The starting design was a 69-residue minibinder that laid two helices against sulfide dehydrogenase from Gammaproteobacteria, on a site made mostly of loops. Nothing was measured in the lab: the structures were predicted, and each effect was judged by a computed interface score.

Target sequence: MRMIFTLAACAGLMSGPILADELFNQGKDVFQQLAQPSCSICHTLNDAGSSGEIGPKLDDLKPTAEQVANAVTGGVGIMPAFEETLSAEQIKAVAHYVSTASRQ

Starting binder sequence: QRRRRDLQLGLIVLARLVVEGSPEAEEIYRELAEAVKDAVYNPDLYEDFLRTFERLEREHPEIFAKVLP

Folding the sequences together gives this model.
């Protein structure tokens, strides 16, 4: 009696950290490229490779996602409002990115 | 107000200077970015920012023709 053990492990792709991190990657793209002016002009955030000194250093400030979303939506002082040029999903993405990356 | 608008114009110009990317644009960027930062954190330096902006525009007319909105 030959038992052919076929290891067809079609383990479905685990919903891994890579898929859960898509919002992070989208937020990084918003931070570096899609925001106009780019967040990198004003802000230092080490994960983004940005060194802007006009605004607060985000690695030191460690803002919450809510704080980032509010500031990006409505602006603060000379920081412009982005609600007319970024989608709600893009604002959520950059808020998630900045809050996460500033705490690394 | 006029100060906020002028400083926000400075931010737009800085962003467009990055797109230009030439050595001349990089030199303007460094100087203008410092002037904007100084004026943001010290209101007494707002007039210095205006003078710096006007001087850079006068000294680099071809680049500023591209980067002014």
């Amino acid at each position: 009696m030959r038992m052919i053990f076929t290891l067809a492990a079609c383990a479905g792709l685990m919903s891994g950290p890579i898929l859960a991190d898509e919002l992070f990657n989208q937020g990084k793209d918003v931070f570096q490229q899609l925001a106009q002016p780019s967040c990198s002009i004003c802000h230092t955030l080490n994960d983004a490779g940005s060194s802007g000194e006009i605004g607060p250093k985000l690695d030191d400030l460690k803002p919450t996602a809510e704080q980032v979303a509010n500031a990006v939506t409505g602006g603060v002082g000379i920081m412009p409002a982005f609600e007319e040029t970024l989608s709600a999903e893009q604002i959520k993405a950059v808020a998630h990115y900045v809050s996460t990356a500033s705490r690394q | 107000q006029r100060r906020r608008r002028d400083l926000q114009l400075g931010l737009i110009v800085l962003a467009r200077l990055v797109v230009e990317g030439s050595p001349e644009a990089e030199e303007i960027y460094r100087e203008l970015a410092e002037a904007v930062k100084d004026a943001v954190y010290n209101p007494d330096l707002y007039e210095d920012f205006l003078r710096t902006f006007e001087r850079l525009e006068r000294e680099h007319p071809e680049i500023f023709a591209k980067v002014l909105p």

Three target isoleucines organized the interface. Target I78 met binder L7, Q8 and L11 from helix 1 and V40 from helix 2, and its backbone formed a hydrogen bond with Q8. Target I54 met binder L11 and, from helix 2, V36, K37 and Y41, the last also hydrogen-bonding to its backbone. Target I41, in a helical stretch, lay against binder L14 and Y29. In addition, binder L11 reached target C42, binder A15 rested on target P37, and binder K37 made a salt bridge with target E53.

## Variant 1: V18→Q

The mutation V18→Q, in helix 1, increased predicted affinity. Valine had only grazed target I41, whereas the longer glutamine settled against it, although binder Y29 eased away from the same residue. The extra reach probably helped, with a polar tip that could remain in water. This variant became the running best.

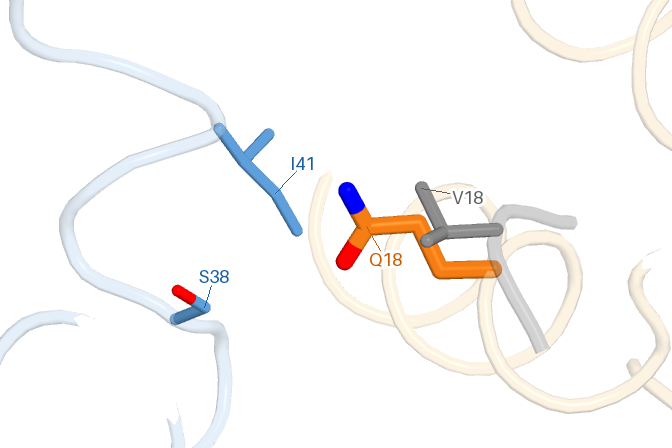
V18→Q beside target S38 and I41, with the old side chain in gray, the new one in orange and target residues in blue. The close-ups each come from a single predicted structure, whose polar contacts are dashed; the description keeps to bonds found in a majority of the models.

## Variant 2: L11→N

With L11→N, predicted affinity decreased sharply. The leucine had sat in the middle of the binding face, against target C42 and I54, and the variant could not be placed reliably. A short polar amide was presumably a poor substitute in such hydrophobic surroundings.

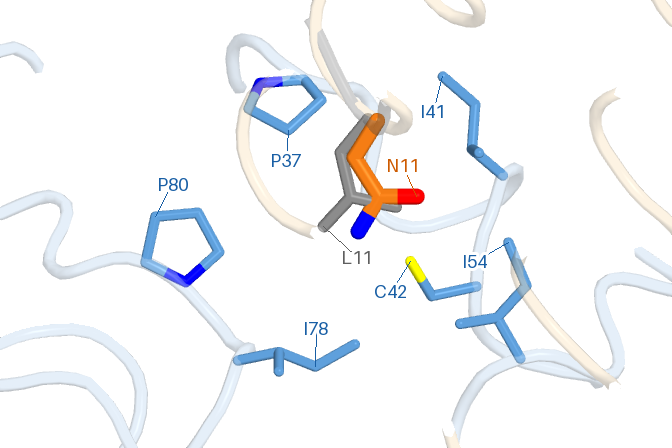
L11→N, laid onto the earlier design's pose, with target P37, I41, C42, I54, I78 and P80.

## Variant 3: L7→I

L7→I was inferior to the running best by the score. Either side chain contacted target I78, but with isoleucine the neighboring binder Q8 lost its own packing there. Branching closer to the backbone may have disturbed how this turn of helix 1 fitted the loop.

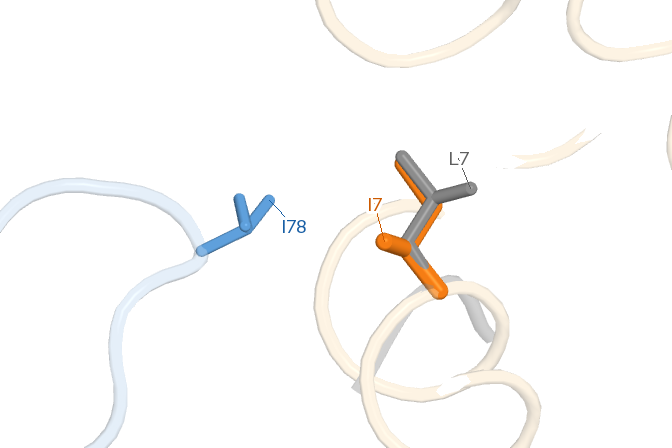
L7→I beside target I78.

## Variant 4: K37→N

In helix 2, K37→N caused a large decrease in predicted affinity. Lysine had lain along target E53 and I54 and paired its charge with the glutamate. The variant had no dependable pose, but a short, neutral asparagine could not have supplied that salt bridge, a likely reason for the loss.

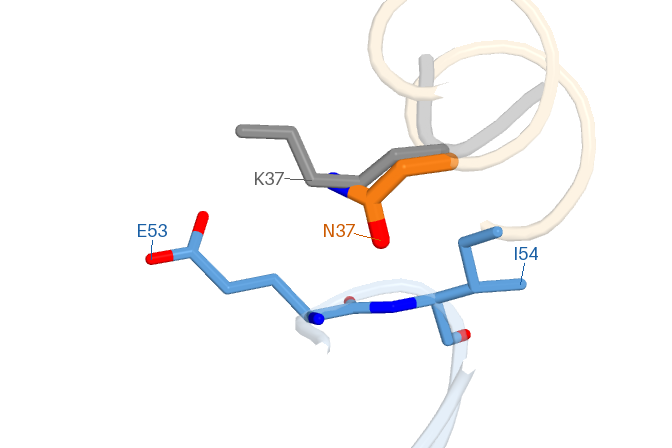
K37→N, superposed on the earlier design's pose, with target E53 and I54.

## Variant 5: Q18→L

By the score, Q18→L was far inferior. Glutamine had rested against target I41, while with leucine the binding geometry became uncertain. Since valine had also ranked below glutamine, the position seemed to prefer a flexible, polar-tipped side chain to a branched hydrophobic one.

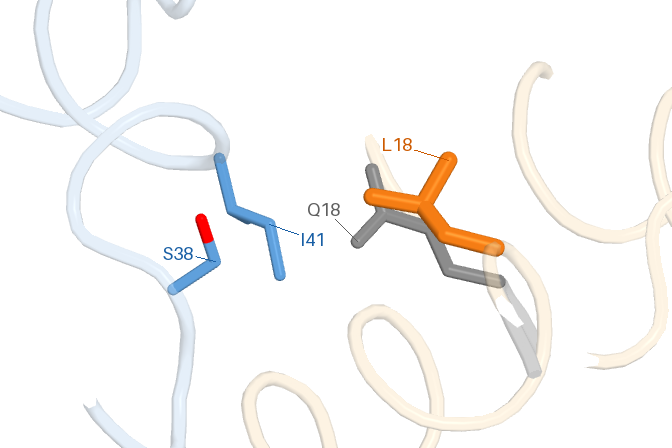
Q18→L with target S38 and I41.

## Variant 6: Y29→R

Predicted affinity decreased with Y29→R. In the running best this helix 2 tyrosine only brushed target I41, and arginine found no consistent partner on the target. Even light aromatic contact may have been useful, or the ring may have supported the binder's own fold.

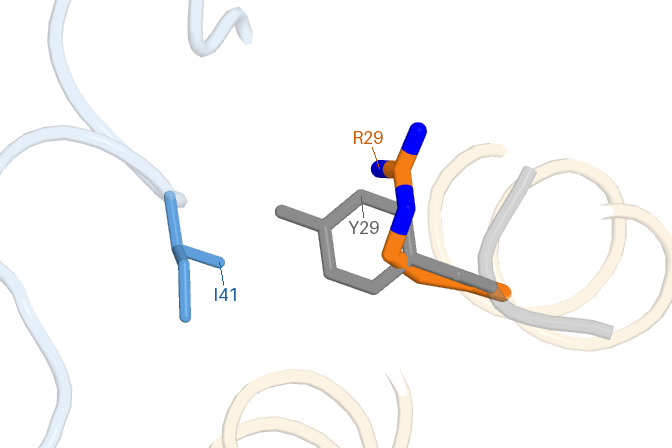
Y29→R near target I41.

## Variant 7: L14→I

L14→I, in helix 1, decreased predicted affinity greatly. Leucine had leaned on target I41, but its isomer left the complex without a trustworthy arrangement. With hydrophobicity nearly unchanged, the likelier causes were the beta-branched shape of isoleucine and its weaker preference for helices.

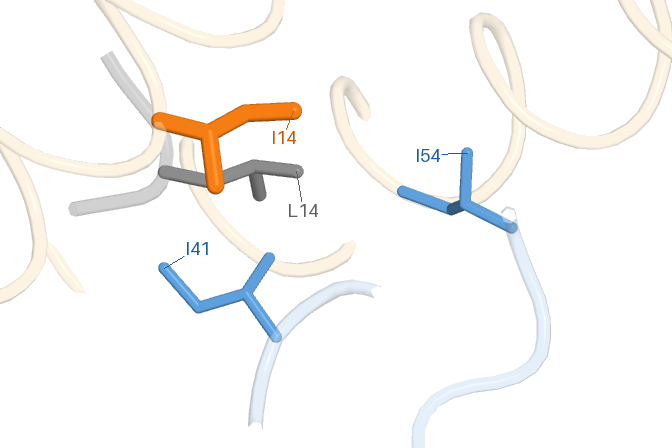
L14→I with target I41 and I54.

## Variant 8: R4→Y

The R4→Y variant was inferior by the score. Near the start of helix 1, arginine had contacted target G77 and hydrogen-bonded to its backbone. A rigid ring may have followed that loop less easily, though the variant's placement was too uncertain to show what tyrosine did.

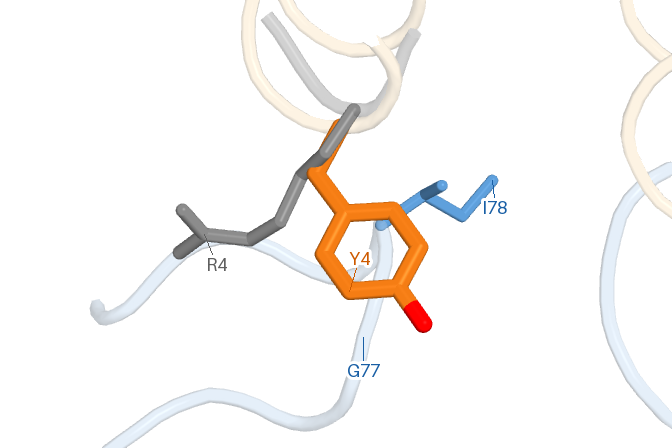
R4→Y with target G77 and I78.

## Variant 9: A15→G

A15→G brought an increase in predicted affinity. Alanine had pressed against target P37, whereas glycine only skimmed target Q36, P37 and I41, and binder Y29 regained its packing against I41. Glycine usually costs a helix some stability, but removing the methyl group may have let the surrounding surfaces fit better. G15 joined Q18 in the running best.

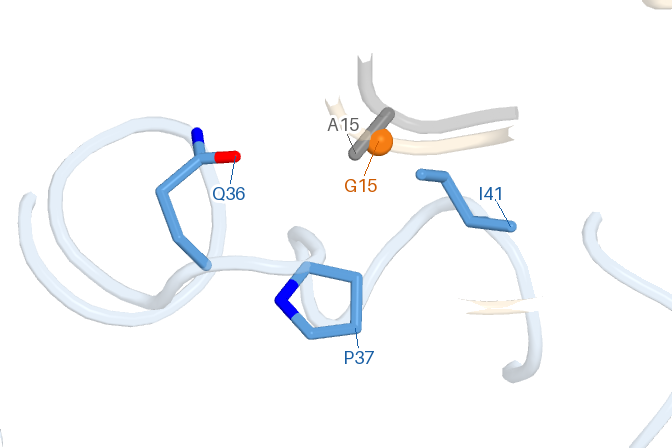
A15→G with target Q36, P37 and I41.

## Variant 10: V40→L

V40→L was far inferior to the new running best by the score. Valine had met target I78 from helix 2, and no convincing docking emerged with leucine. The larger side chain may have crowded this part of the interface.

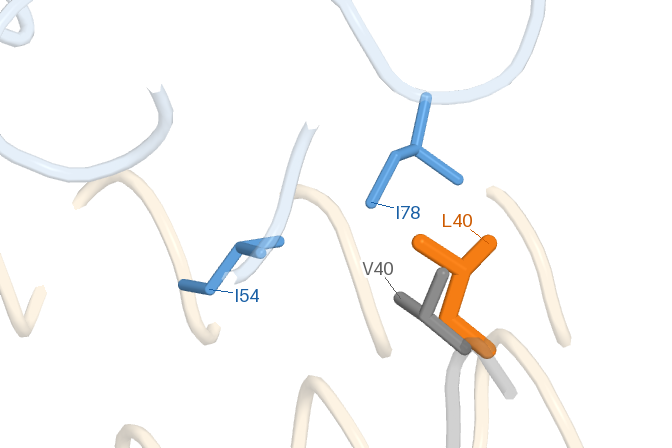
V40→L with target I54 and I78.

## Variant 11: R4→P

A steep decrease in predicted affinity followed R4→P. The arginine's contact with target G77 gave way to a faint touch on target I78. Proline lacks both the reach of arginine and a backbone amide hydrogen, so it may have distorted the early helix as well as losing the contact.

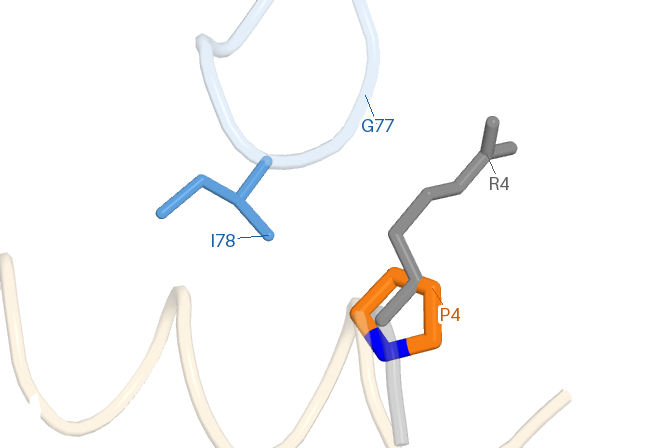
R4→P beside target G77 and I78.

## Variant 12: L14→I

Repeated with G15 present, L14→I again decreased predicted affinity sharply. This time isoleucine was seen to keep the leucine's contact with target I41, but binder Q8 lost its hydrogen bond to the backbone of target I78. That suggested a small change of shape could shift the seating of helix 1 nearly two turns away.

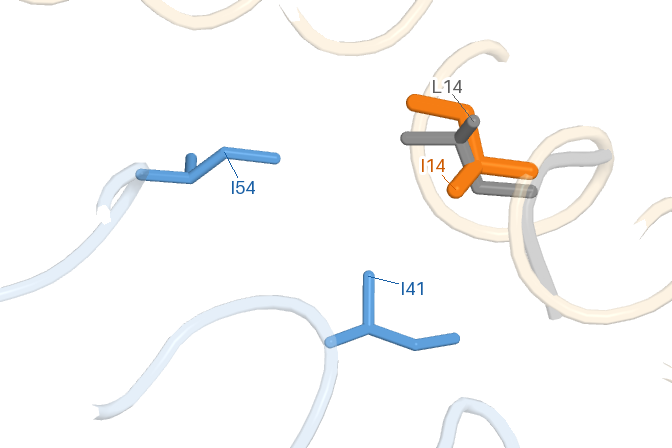
L14→I beside target I41 and I54.

## Variant 13: Y29→F

Y29→F was far superior by the score. Both rings lay against target I41, so the contacts alone did not explain the gain. Removing the hydroxyl may have spared the cost of partly burying a polar group near a hydrophobic side chain. F29 was carried forward with G15 and Q18.

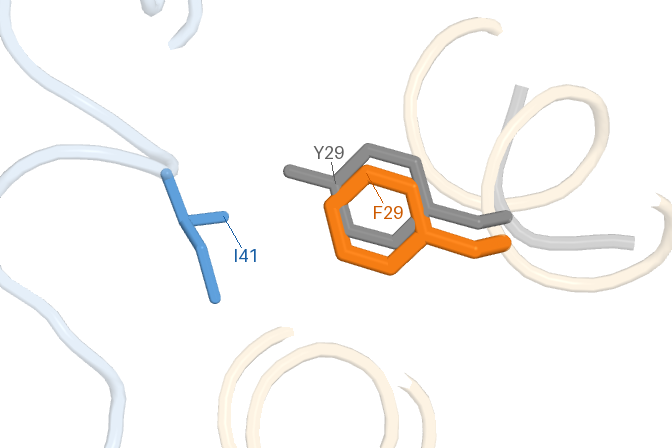
Y29→F beside target I41.

## Variant 14: R4→H

R4→H decreased predicted affinity. Histidine kept the arginine's contact with target G77, added a hydrogen bond to its backbone and reached target I78. However, binder Q8 lost the bond it made to the G77 backbone in the running best, and the new contacts apparently did not repay that loss.

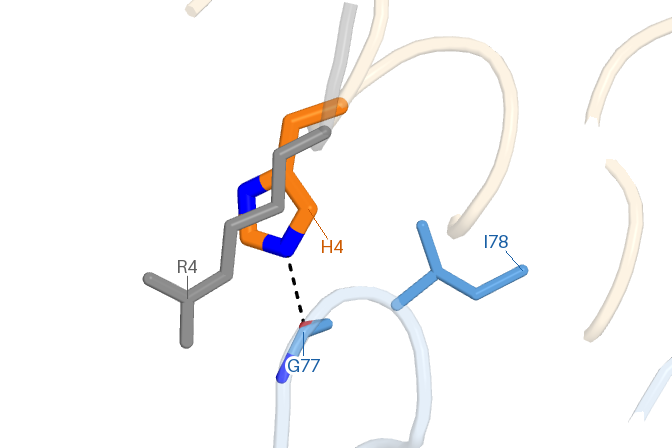
R4→H with target G77 and I78.

## Variant 15: V40→F

With V40→F, the design was far inferior by the score. Valine by then made only glancing contact with target I54 and I78, while phenylalanine engaged I78 more fully. Taken with the leucine result, this suggested a space suited to a small side chain, where added contact came at the expense of overall fit.

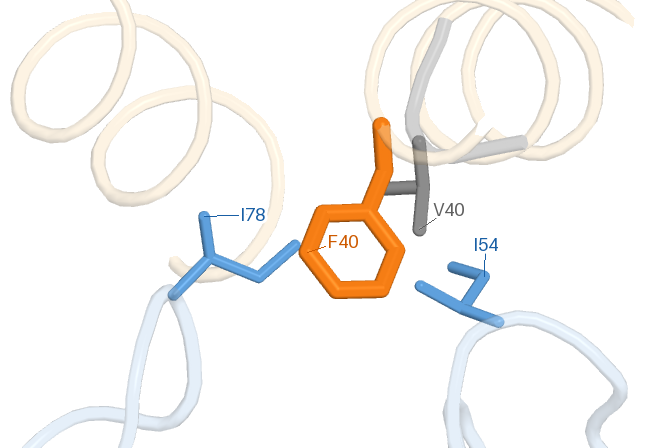
V40→F with target I54 and I78.

## Variant 16: V36→N

Predicted affinity decreased greatly with V36→N. Valine had given target I54 a hydrophobic partner on helix 2, and asparagine scarcely reached it. As at binder position 11, an amide seemed a poor match for this nonpolar surface.

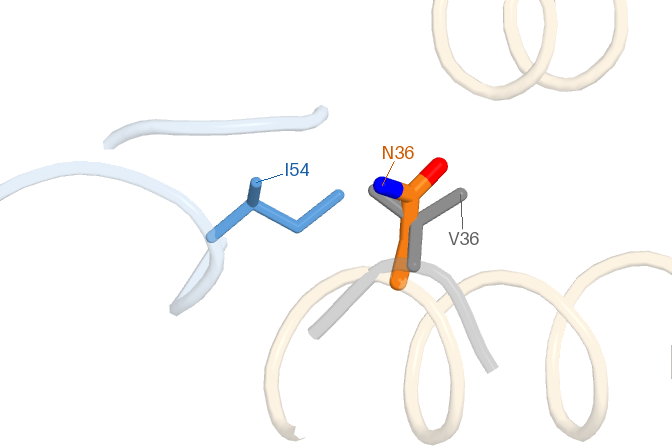
V36→N beside target I54.

## Variant 17: K37→N

Tried again with G15 and F29 in place, K37→N remained far inferior by the score. Asparagine still contacted target I54, but the packing and salt bridge with target E53 were gone, as was the hydrogen bond from binder Q8 to the target I78 backbone. The charge pair may therefore have helped hold the whole binder in register.

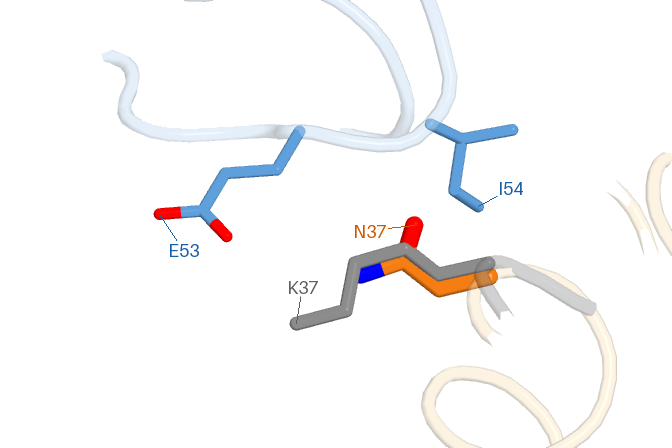
K37→N with target E53 and I54.

## Variant 18: Q18→K

Q18→K left predicted affinity essentially unchanged. Lysine touched target I41 more lightly than glutamine had, which suggested that a long side chain with a polar end mattered more here than close packing. The running best kept Q18.

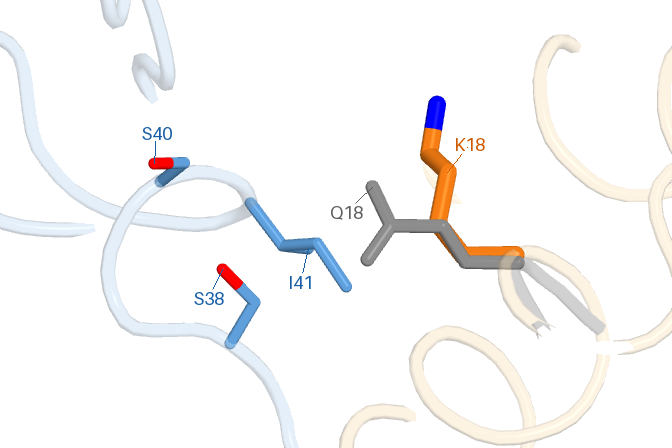
Q18→K with target S38, S40 and I41.

## The overall best and what the target favored

The best design carried A15→G/V18→Q/Y29→F. It was far superior to the start by the score, and its interface was predicted with confidence.

Final binder sequence: QRRRRDLQLGLIVLGRLQVEGSPEAEEIFRELAEAVKDAVYNPDLYEDFLRTFERLEREHPEIFAKVLP

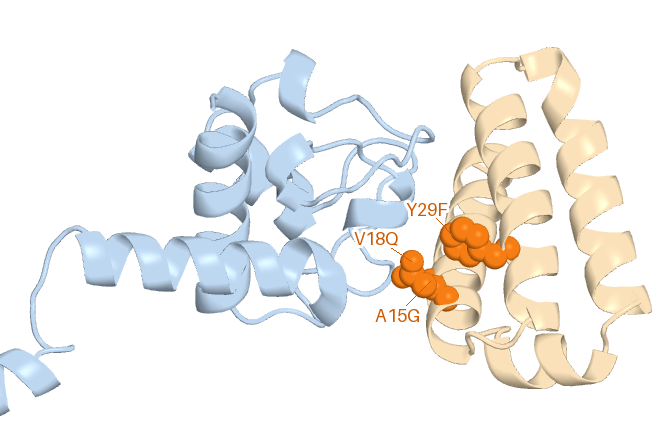
The whole final complex, with the target in pale blue, the binder in pale orange and the side chains that differ from the start as orange spheres.

The predictions favored a closely fitted hydrophobic face over target I41, I54 and I78. On the binder, that meant leucines at 7, 11 and 14, valines at 36 and 40, and phenylalanine in preference to tyrosine or arginine at 29. Around this face they favored glycine at 15 opposite target P37, glutamine or lysine at 18, and arginine at 4 beside target G77.

Polar anchors completed the modelled interface. Binder K37 paired with target E53, binder Q8 bonded to the backbone of target G77 and I78, and binder Y41 bonded to that of target I54. Q8 and Y41 were never mutated, so their importance was inferred from contacts.

The changes to avoid, by these predictions, were asparagine at binder positions 11, 36 or 37, isoleucine at 7 or 14, leucine at 18, proline at 4 and extra bulk at 40. Added contact alone was no guide: the favored side chains matched the local shape while preserving the salt bridge and the backbone hydrogen bonds.